Mutational analysis of a nanobody against TV0719

The target is the uncharacterized protein TV0719 from Thermoplasma volcanium.

Target sequence: MVSFSYKGNLIEIIEGDITDVNCEAIVNAANPSLMGGGGVDGAIHLKGGKTIDLECAELRRTKWPKGLPPGEADITSGGKLKAKYVIHTVGPIYRGQEEDAETLYSSYYRSLEIAKIHGIKCIAFPAISTGIYGYPFEEASVIALKAVTDFLSNKEGYIIKFVLYGQARYQTFVSLASDFLMAYNP

Starting nanobody, numbered sequentially: QVQLQESGGGLVQAGGSLRLSCTTSGFTSSEALISWFRQAPGEEREFVGAIELADDFTDYADSVKGRFTISRDNAKNTFYLQMNSLKTEDTAVYYCAAIVDEDGGSDYPTEYWGQGTQVTVSS

Folding the sequences together gives this model.
């Protein structure tokens, strides 16, 4: 685990399974259906159990009948997870176009806005869109860091965790975060 | 073992339509993204559109949005790219690809590629 201080906030980088992380909220890399998939999404639905499935179905019935749009976020309880809440967000399918970065940024930023509205100060993120959605990992990581530091720029008391699955992605993210935060934390 | 085979390419006049097929086999999971790419001579391979197997969510490159549609036939394990209002700029070799999360635990998803099918749009 590597930690950085940023304007009275803490940014932590962790190698591991986001479903095991101790935080008030974890973020799910969801698909628009909200009804589960692979990777992080699959793990969250499996370990969180039926409560998450039912709450996601309710969001689909009420707020998001056409699905959660890419770049948006919404919240459920954590079910059987350690986290009290799950914030579901849909990142972009990578197309190699300028809008991809804006959508990915929005996935992170909207998730943080949802957390703020609910008084949540500890939020853990996976590497959104870097699985089957195909976003190049290094580019996505820089966007994640920018969205988080932009959100934190006038706030304090937050703990933001980046949870990377696997040693290679963890080491790459630590290197990128070190460079990024040295440039932005004068 | 995942295999993909494109078919349906050919010569078509500008303004016309063509439907490409991507026949798939060897999938053991519904956790995949099926994508169409294209490559014109001397250019980089370009994303065209994709469909996520879990929920049929689709997205498209801006250059083809509104003209191209991806669909699937589960009974035939086949994905289609319906190309309408074709332009000479759409001339390329079209590839079907799959990005698969085999265990949800690997650092990188596995990519599988078809051999491509030529589409030529004449003016």
């Amino acid at each position: 685990m590597v930690s950085f201080s940023y304007k009275g906030n803490l940014i932590e980088i962790i190698e591991g399974d986001i479903t095991d992380v101790n935080c008030e909220a974890i973020v799910n890399a969801a698909n628009p259906s909200l009804m589960g998939g692979g990777g992080v999404d699959g793990a969250i639905h499996l370990k969180g159990g039926k409560t998450i499935d039912l709450e996601c179905a309710e969001l689909r019935r009420t707020k998001w009948p056409k699905g959660l749009p890419p770049g948006e976020a919404d919240i459920t309880s954590g079910g059987k997870l350690k986290a009290k809440y799950v914030i579901h967000t849909v990142g972009p399918i990578y197309r190699g176009q300028e809008e991809d970065a804006e959508t990915l940024y929005s996935s992170y930023y909207r998730s943080l806005e949802i957390a703020k509205i609910h008084g949540i100060k500890c939020i853990a993120f996976p590497a959104i869109s870097t699985g089957i959605y195909g976003y190049p990992f290094e580019e996505a990581s820089v966007i994640a860091l920018k969205a988080v530091t932009d959100f934190l720029s006038n706030k304090e008391g937050y703990i933001i965790k980046f949870v990377l699955y696997g040693q290679a992605r963890y080491q790459t993210f630590v290197s990128l975060a070190s460079d990024f935060l040295m440039a932005y934390n004068p | 073992q995942v295999q993909l085979q494109e078919s349906g390419g050919g010569l078509v006049q500008a303004g016309g339509s063509l439907r490409l097929s991507c026949t798939t086999s060897g999938f053991t999971s519904s956790e995949a993204l099926i994508s169409w790419f294209r490559q014109a001579p001397g250019e980089e391979r370009e994303f065209v559109g994709a469909i996520e197997l879990a929920d049929d969510f689709t997205d498209y490159a801006d250059s083809v949005k509104g003209r191209f549609t991806i669909s699937r036939d589960n009974a035939k394990n086949t994905f289609y790219l319906q190309m309408n209002s074709l332009k000479t700029e759409d001339t390329a070799v079209y590839y079907c690809a799959a990005i698969v999360d085999e265990d949800g635990g690997s650092d990188y998803p596995t990519e599988y590629w078809g051999q491509g099918t030529q589409v030529t749009v004449s003016s």

All structures and binding effects described here are computed, not measured.

The first step puts serine in place of Phe57 in the binder's CDR2 and glutamine in place of Tyr108 in CDR3. This form is predicted to perform on a par with the starting design, which remains the current lead. Phe57 lies against target Pro32, Pro70, Ile93 and Tyr133, whereas serine reaches only Pro32, and Gln108 largely withdraws from target Arg169. The contacts do not explain why these losses are tolerated.

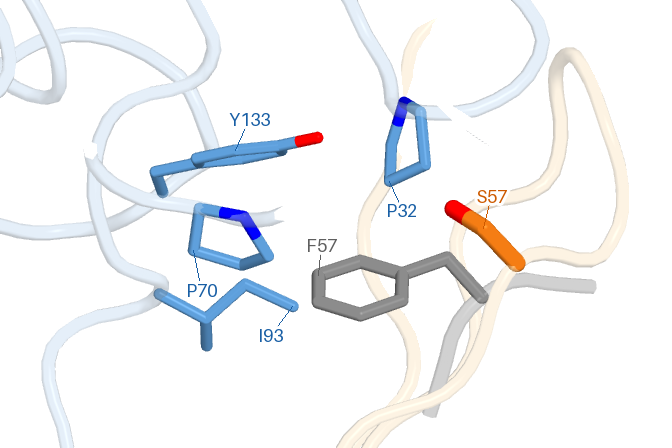
Serine in place of Phe57 beside target Pro32, Pro70, Ile93 and Tyr133, with the old side chain gray, the new one orange and target residues blue. In every panel, a dashed line is a polar contact in that particular model; the text counts only contacts that most of the models share.

Following tryptophan in place of Val100 and glutamine in place of Asp107, both in CDR3, the nanobody is predicted to bind more strongly. Gln107 keeps the backbone hydrogen bond to target Arg169 and adds packing against that residue and target Tyr165, while Trp100 makes no lasting contact. The added packing may help, but neither mutation is tested alone. Both are carried forward.

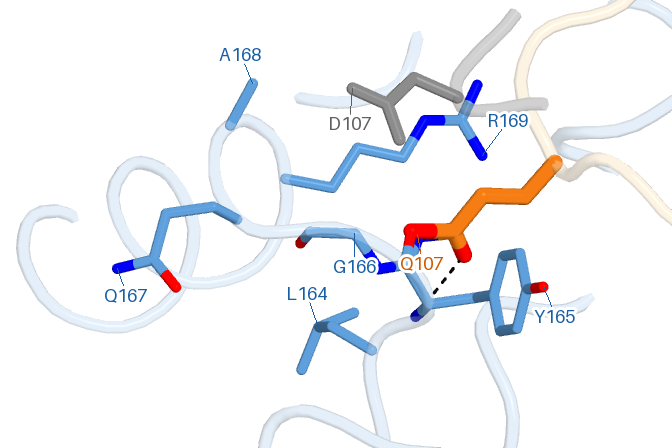
Glutamine in place of Asp107, with target Leu164 through Arg169.

The variant with phenylalanine in place of Leu33 in CDR1 and leucine in place of Ile99 in CDR3 is expected to lose much of its affinity. Both original residues rest on target Ile132, and Leu33 also meets target Ile93. A bulky ring might crowd this patch, but the variant cannot be placed reliably on the target, so the cause is uncertain.

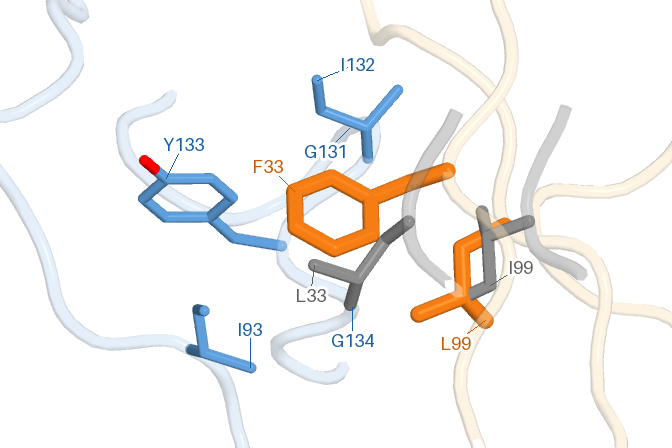
Phenylalanine in place of Leu33 and leucine in place of Ile99, near target Ile93, Ile132 and Tyr133.

Valine in place of Ala54, glycine in place of Phe57 and glutamate in place of Gln107 together count as a large loss for predicted binding. In the current lead, Ala54 in CDR2 only grazes target Asn31, Gly36 and Gly37. Valine adds bulk there, while glycine removes the ring covering target Pro32, Pro70 and Ile93 and may loosen the loop. No dependable binding mode emerges to distinguish these effects.

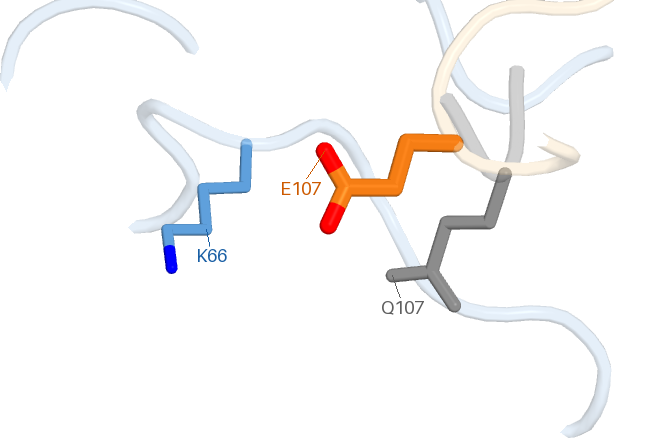
Glutamate in place of Gln107, with the old binder laid onto the new pose and target Lys66 drawn.

Modelled with tyrosine in place of Ala54, valine in place of Phe57 and serine in place of Pro109, the nanobody appears to be a far weaker binder. Tyr54 reaches target Gly36 and Gly37, but Val57 retains only target Pro32, and Ser109 in CDR3 gives up the proline's close fit against target Gly131. The binder shifts, and its Asp55 loses hold of target Asn31 and Ser33.

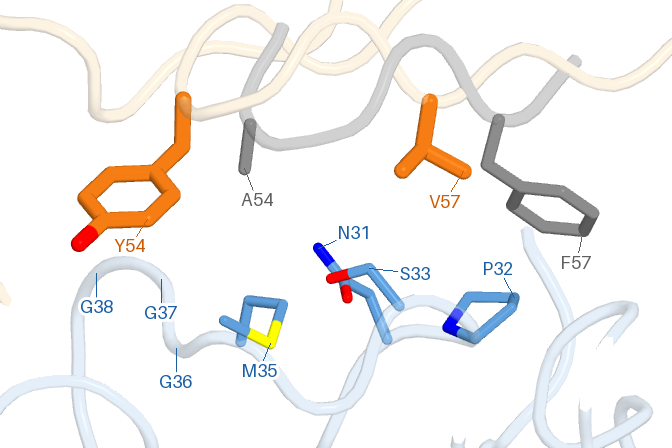
Valine in place of Phe57 and tyrosine in place of Ala54, near target Asn31, Pro32, Gly36 and Gly37.

With asparagine in place of Glu31 in CDR1, serine in place of Asp55 and glycine in place of Phe57, predicted binding is impaired. Binder Asn31 still touches target Gly38, but Ser55 loses the hydrogen bond to the backbone of target Ser33, and Gly57 has no stable contact. A looser CDR2 grip is a plausible cause, and the current lead stands.

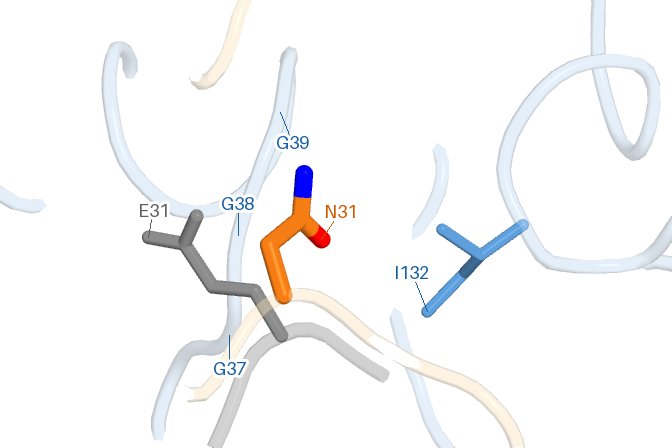
Asparagine in place of Glu31, with target Gly37, Gly38, Gly39 and Ile132.

The form with isoleucine in place of Glu52, leucine in place of Ile99 and glutamate in place of Gln107 is predicted to perform about as well as the current lead and is not kept. Ile52 in CDR2 trades a hydrogen bond to target Tyr133 for contact with target Ile93. Glu107 adds a salt bridge to target Arg169 and a hydrogen bond to target Thr130, so gains and losses may cancel. Leu99 still meets target Ile132, which suggests that Phe33 is the more disruptive member of their earlier pairing.

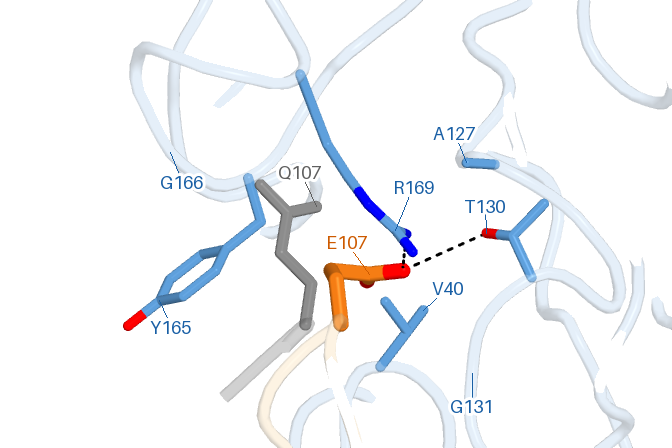
Glutamate in place of Gln107, near target Thr130, Tyr165 and Arg169.

Following aspartate in place of Glu52, serine in place of Asp55 and aspartate in place of Gln107, computed binding is stronger, and this variant becomes the current lead. The shorter Asp52 keeps the hydrogen bond to target Tyr133, and binder Leu33 now also meets that ring, perhaps reflecting a closer fit. Ser55 loses target Ser33, and the restored Asp107 loses target Tyr165 while holding Arg169, so the contacts explain the gain only partly.

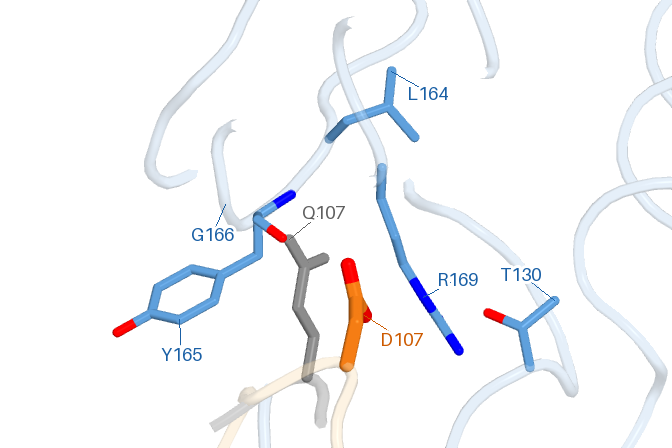
Aspartate in place of Gln107, near target Thr130, Tyr165 and Arg169.

The variant with asparagine in place of Glu31 and arginine in place of Ile99 is expected to gain affinity, and both mutations are carried forward. Binder Asn31 stays against target Gly37 and Gly38 and adds a hydrogen bond to the Gly38 backbone. Arg99 keeps target Ile132 and extends to Gly134. Glycine-rich loops leave their backbone accessible to a small amide, and arginine's long aliphatic stem can pack like a hydrophobic residue, so either mutation could contribute.

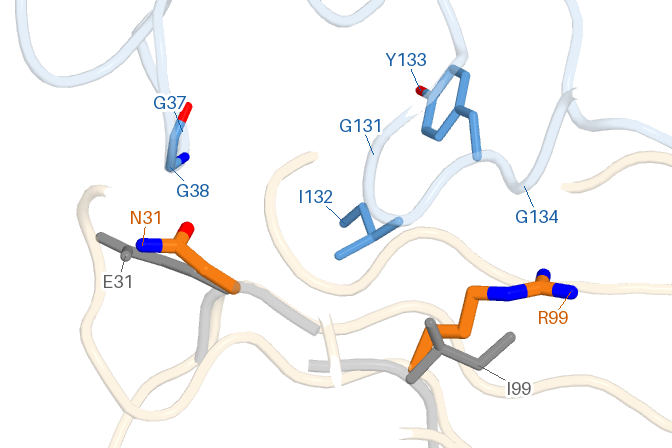
Asparagine in place of Glu31 and arginine in place of Ile99, with target Gly37, Gly38, Ile132 and Gly134.

Tyrosine in place of Phe57 with glutamate in place of Tyr108 rates as neutral for predicted binding and is not retained. Tyr57 covers the same target residues as phenylalanine. Glu108 exchanges packing on target Arg169 and a hydrogen bond to the target Tyr165 backbone for a salt bridge with Arg169, apparently an even trade.

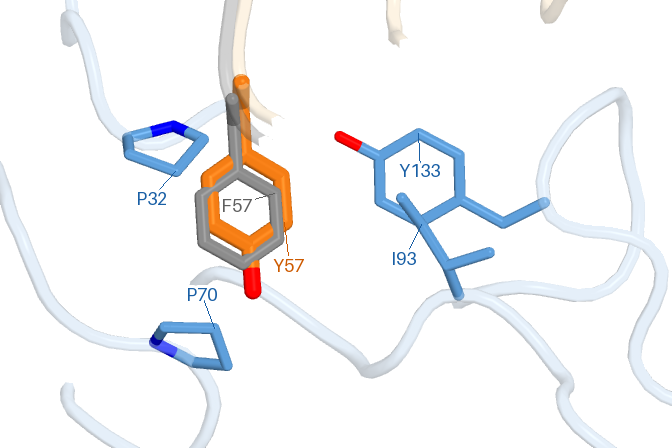
Tyrosine in place of Phe57, with target Pro32, Pro70, Ile93 and Tyr133.

Modelled with tyrosine in place of its Asn31 and glutamate in place of Asp59, the nanobody seems no different as a binder. Tyr31 keeps the packing on target Gly37 and Gly38 without the hydrogen bond, and Glu59 in CDR2 lies against target Ile93 and Arg95 without the former salt bridge to Arg95. New hydrogen bonds elsewhere, including one from binder Asp62 to target Gln97, may compensate. The current lead is unchanged.

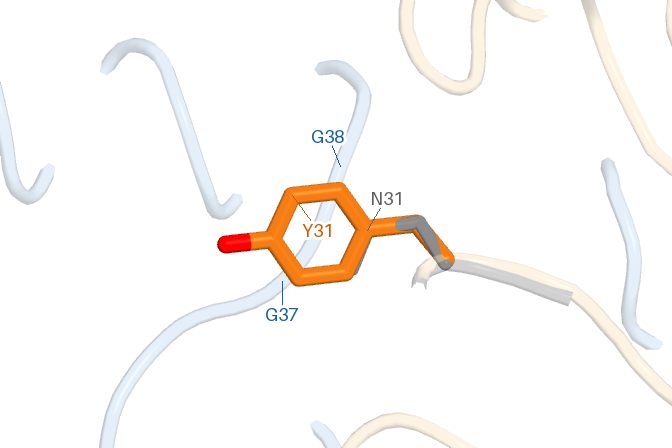
Tyrosine in place of binder Asn31, beside target Gly37 and Gly38.

With isoleucine in place of Asp52 and glutamate in place of Tyr108, modelled binding is impaired. Ile52 touches target Ile93 and Tyr133 but cannot hydrogen bond to the tyrosine. Glu108 pairs with target Arg169, while binder Asp107 loses its backbone bond to that residue. Because Glu108 is tolerated alongside Tyr57, losing Asp52 is the likelier cause, although isoleucine shows no net cost in the earlier combination where it replaces glutamate.

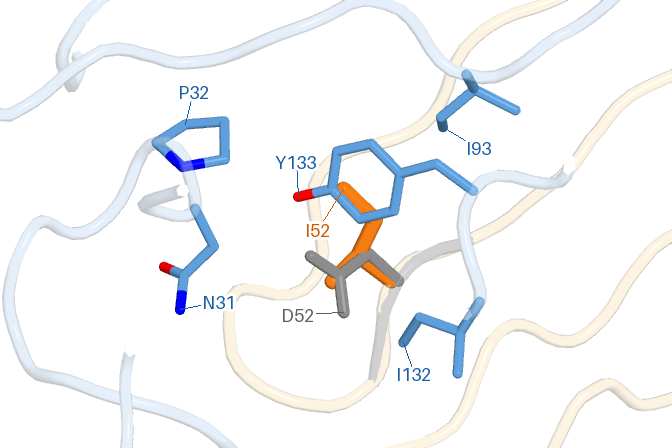
Isoleucine in place of Asp52, near target Ile93, Ile132 and Tyr133.

The form with alanine in place of Leu33 and glutamate in place of Tyr108 is predicted to match the current lead without displacing it. Ala33 keeps target Ile132 but no longer reaches Ile93 or Tyr133, and Glu108 again bridges to target Arg169. Binder Phe57 and Asp59 pick up contacts with target Tyr133 and Ile93, respectively, which may make up for the smaller side chain.

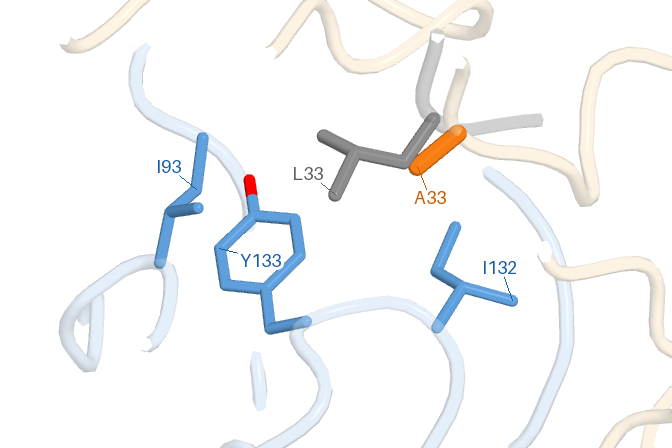
Alanine in place of Leu33, with target Ile93, Ile132 and Tyr133.

Following alanine in place of Leu33, tyrosine in place of Phe57 and proline in place of Gly104, the nanobody is predicted to bind about as strongly as before. Ala33 again touches only target Ile132, while Tyr57 extends to target Tyr133. Pro104 in CDR3, which has no backbone amide hydrogen, loses the main-chain bond to target Gly39 at no evident net cost. None of these mutations is kept.

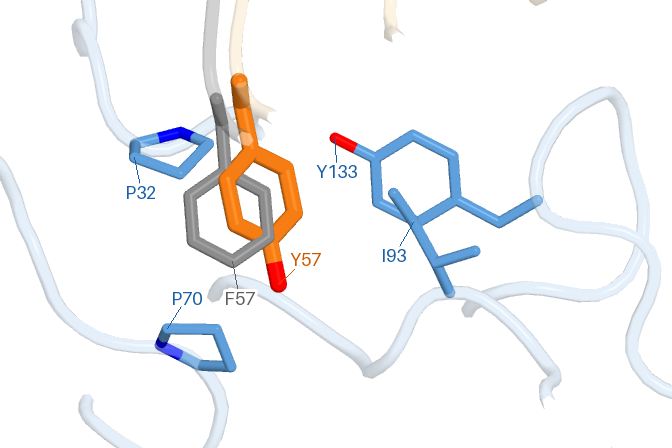
Tyrosine in place of Phe57, beside target Pro32, Pro70, Ile93 and Tyr133.

The variant with histidine in place of binder Asn31 and tyrosine in place of Asp107 is expected to keep roughly the affinity of the current lead, which stands. His31 preserves the glycine packing but not the hydrogen bond to target Gly38. Tyr107 leaves target Arg169 for Gly39, Val40 and Tyr165, so new packing may offset the lost polar contacts.

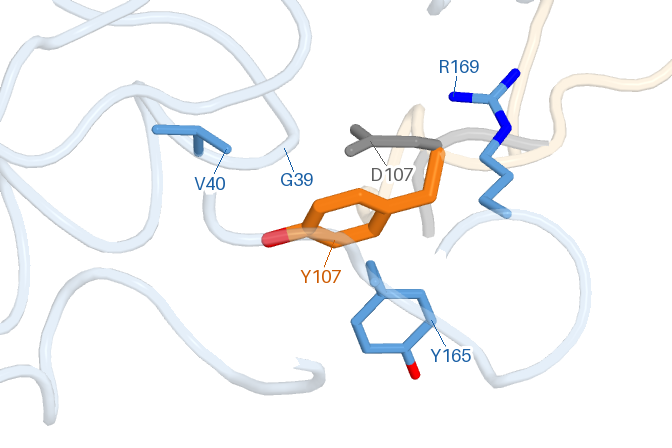
Tyrosine in place of Asp107, with target Gly39, Val40, Tyr165 and Arg169.

Tyrosine in place of Asp59 with phenylalanine in place of Pro109 counts as a loss for predicted binding. Tyr59 gives up the salt bridge to target Arg95 for contact with target Ile93, and Phe109 meets target Gly131 and Ile132 just as proline does. Binder Asn31, Leu33 and Phe57 also lose interactions, suggesting that the added bulk disturbs the wider fit.

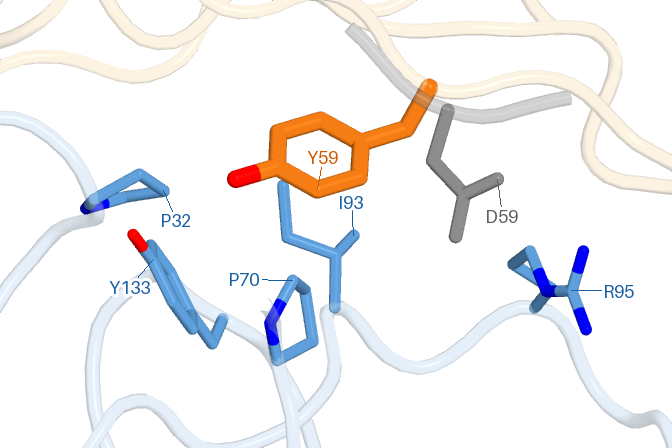
Tyrosine in place of Asp59, near target Pro70, Ile93 and Arg95.

Modelled with glutamate in place of Tyr108 and alanine in place of Pro109, the nanobody appears to bind about as well as the current lead. Ala109 falls away from target Gly131 and Ile132, and binder Asp107 loses its backbone bond to target Arg169. Glu108 both lies against that arginine and forms a salt bridge with it, which may balance the losses.

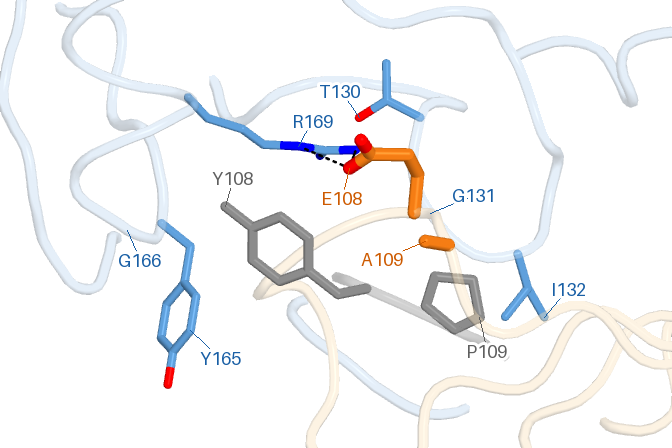
Glutamate in place of Tyr108 and alanine in place of Pro109, near target Gly131, Ile132, Tyr165 and Arg169.

The best design overall is predicted to bind far better than the start. It carries asparagine in place of Glu31, aspartate in place of Glu52, serine in place of Asp55, arginine in place of Ile99 and tryptophan in place of Val100.

Final sequence: QVQLQESGGGLVQAGGSLRLSCTTSGFTSSNALISWFRQAPGEEREFVGAIDLASDFTDYADSVKGRFTISRDNAKNTFYLQMNSLKTEDTAVYYCAARWDEDGGSDYPTEYWGQGTQVTVSS

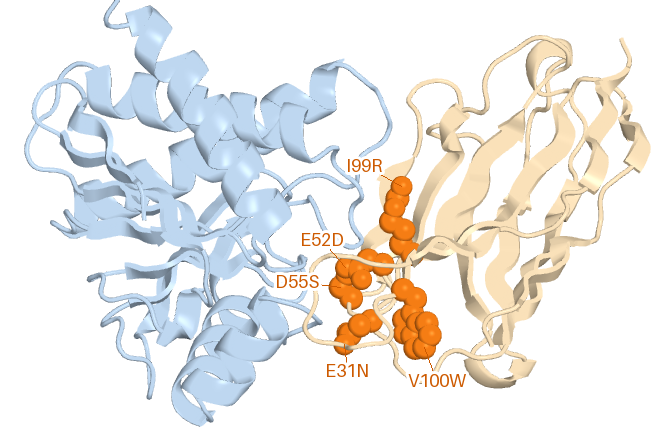
The final complex, with the target pale blue, the binder pale orange and side chains that differ from the start as orange spheres.

The predictions favor a binder that covers target Ile93, Ile132 and Tyr133 with nonpolar surface and surrounds them with polar contacts. Binder Leu33, Phe47, Phe57, Arg99 and Pro109 supply the packing, and a short acid at position 52 bonds to target Tyr133. Binder Asp59, Asp62 and the Tyr60 backbone hold target Arg95, while binder Asp107 and Tyr108 engage target Arg169. Binder Asn31 and Gly104 bond to the backbone of target Gly38 and Gly39. Binder positions 31, 107 and 108 accept varied side chains, and position 57 takes tyrosine as well as phenylalanine.

Because every step combines mutations, the cautions are tentative. The predictions disfavor combinations that put large rings at binder position 33 or at 59 and 109, add bulk at 54, or replace Asp52 with isoleucine. They also disfavor those with glycine or valine at 57, although serine there is tolerated in the starting design.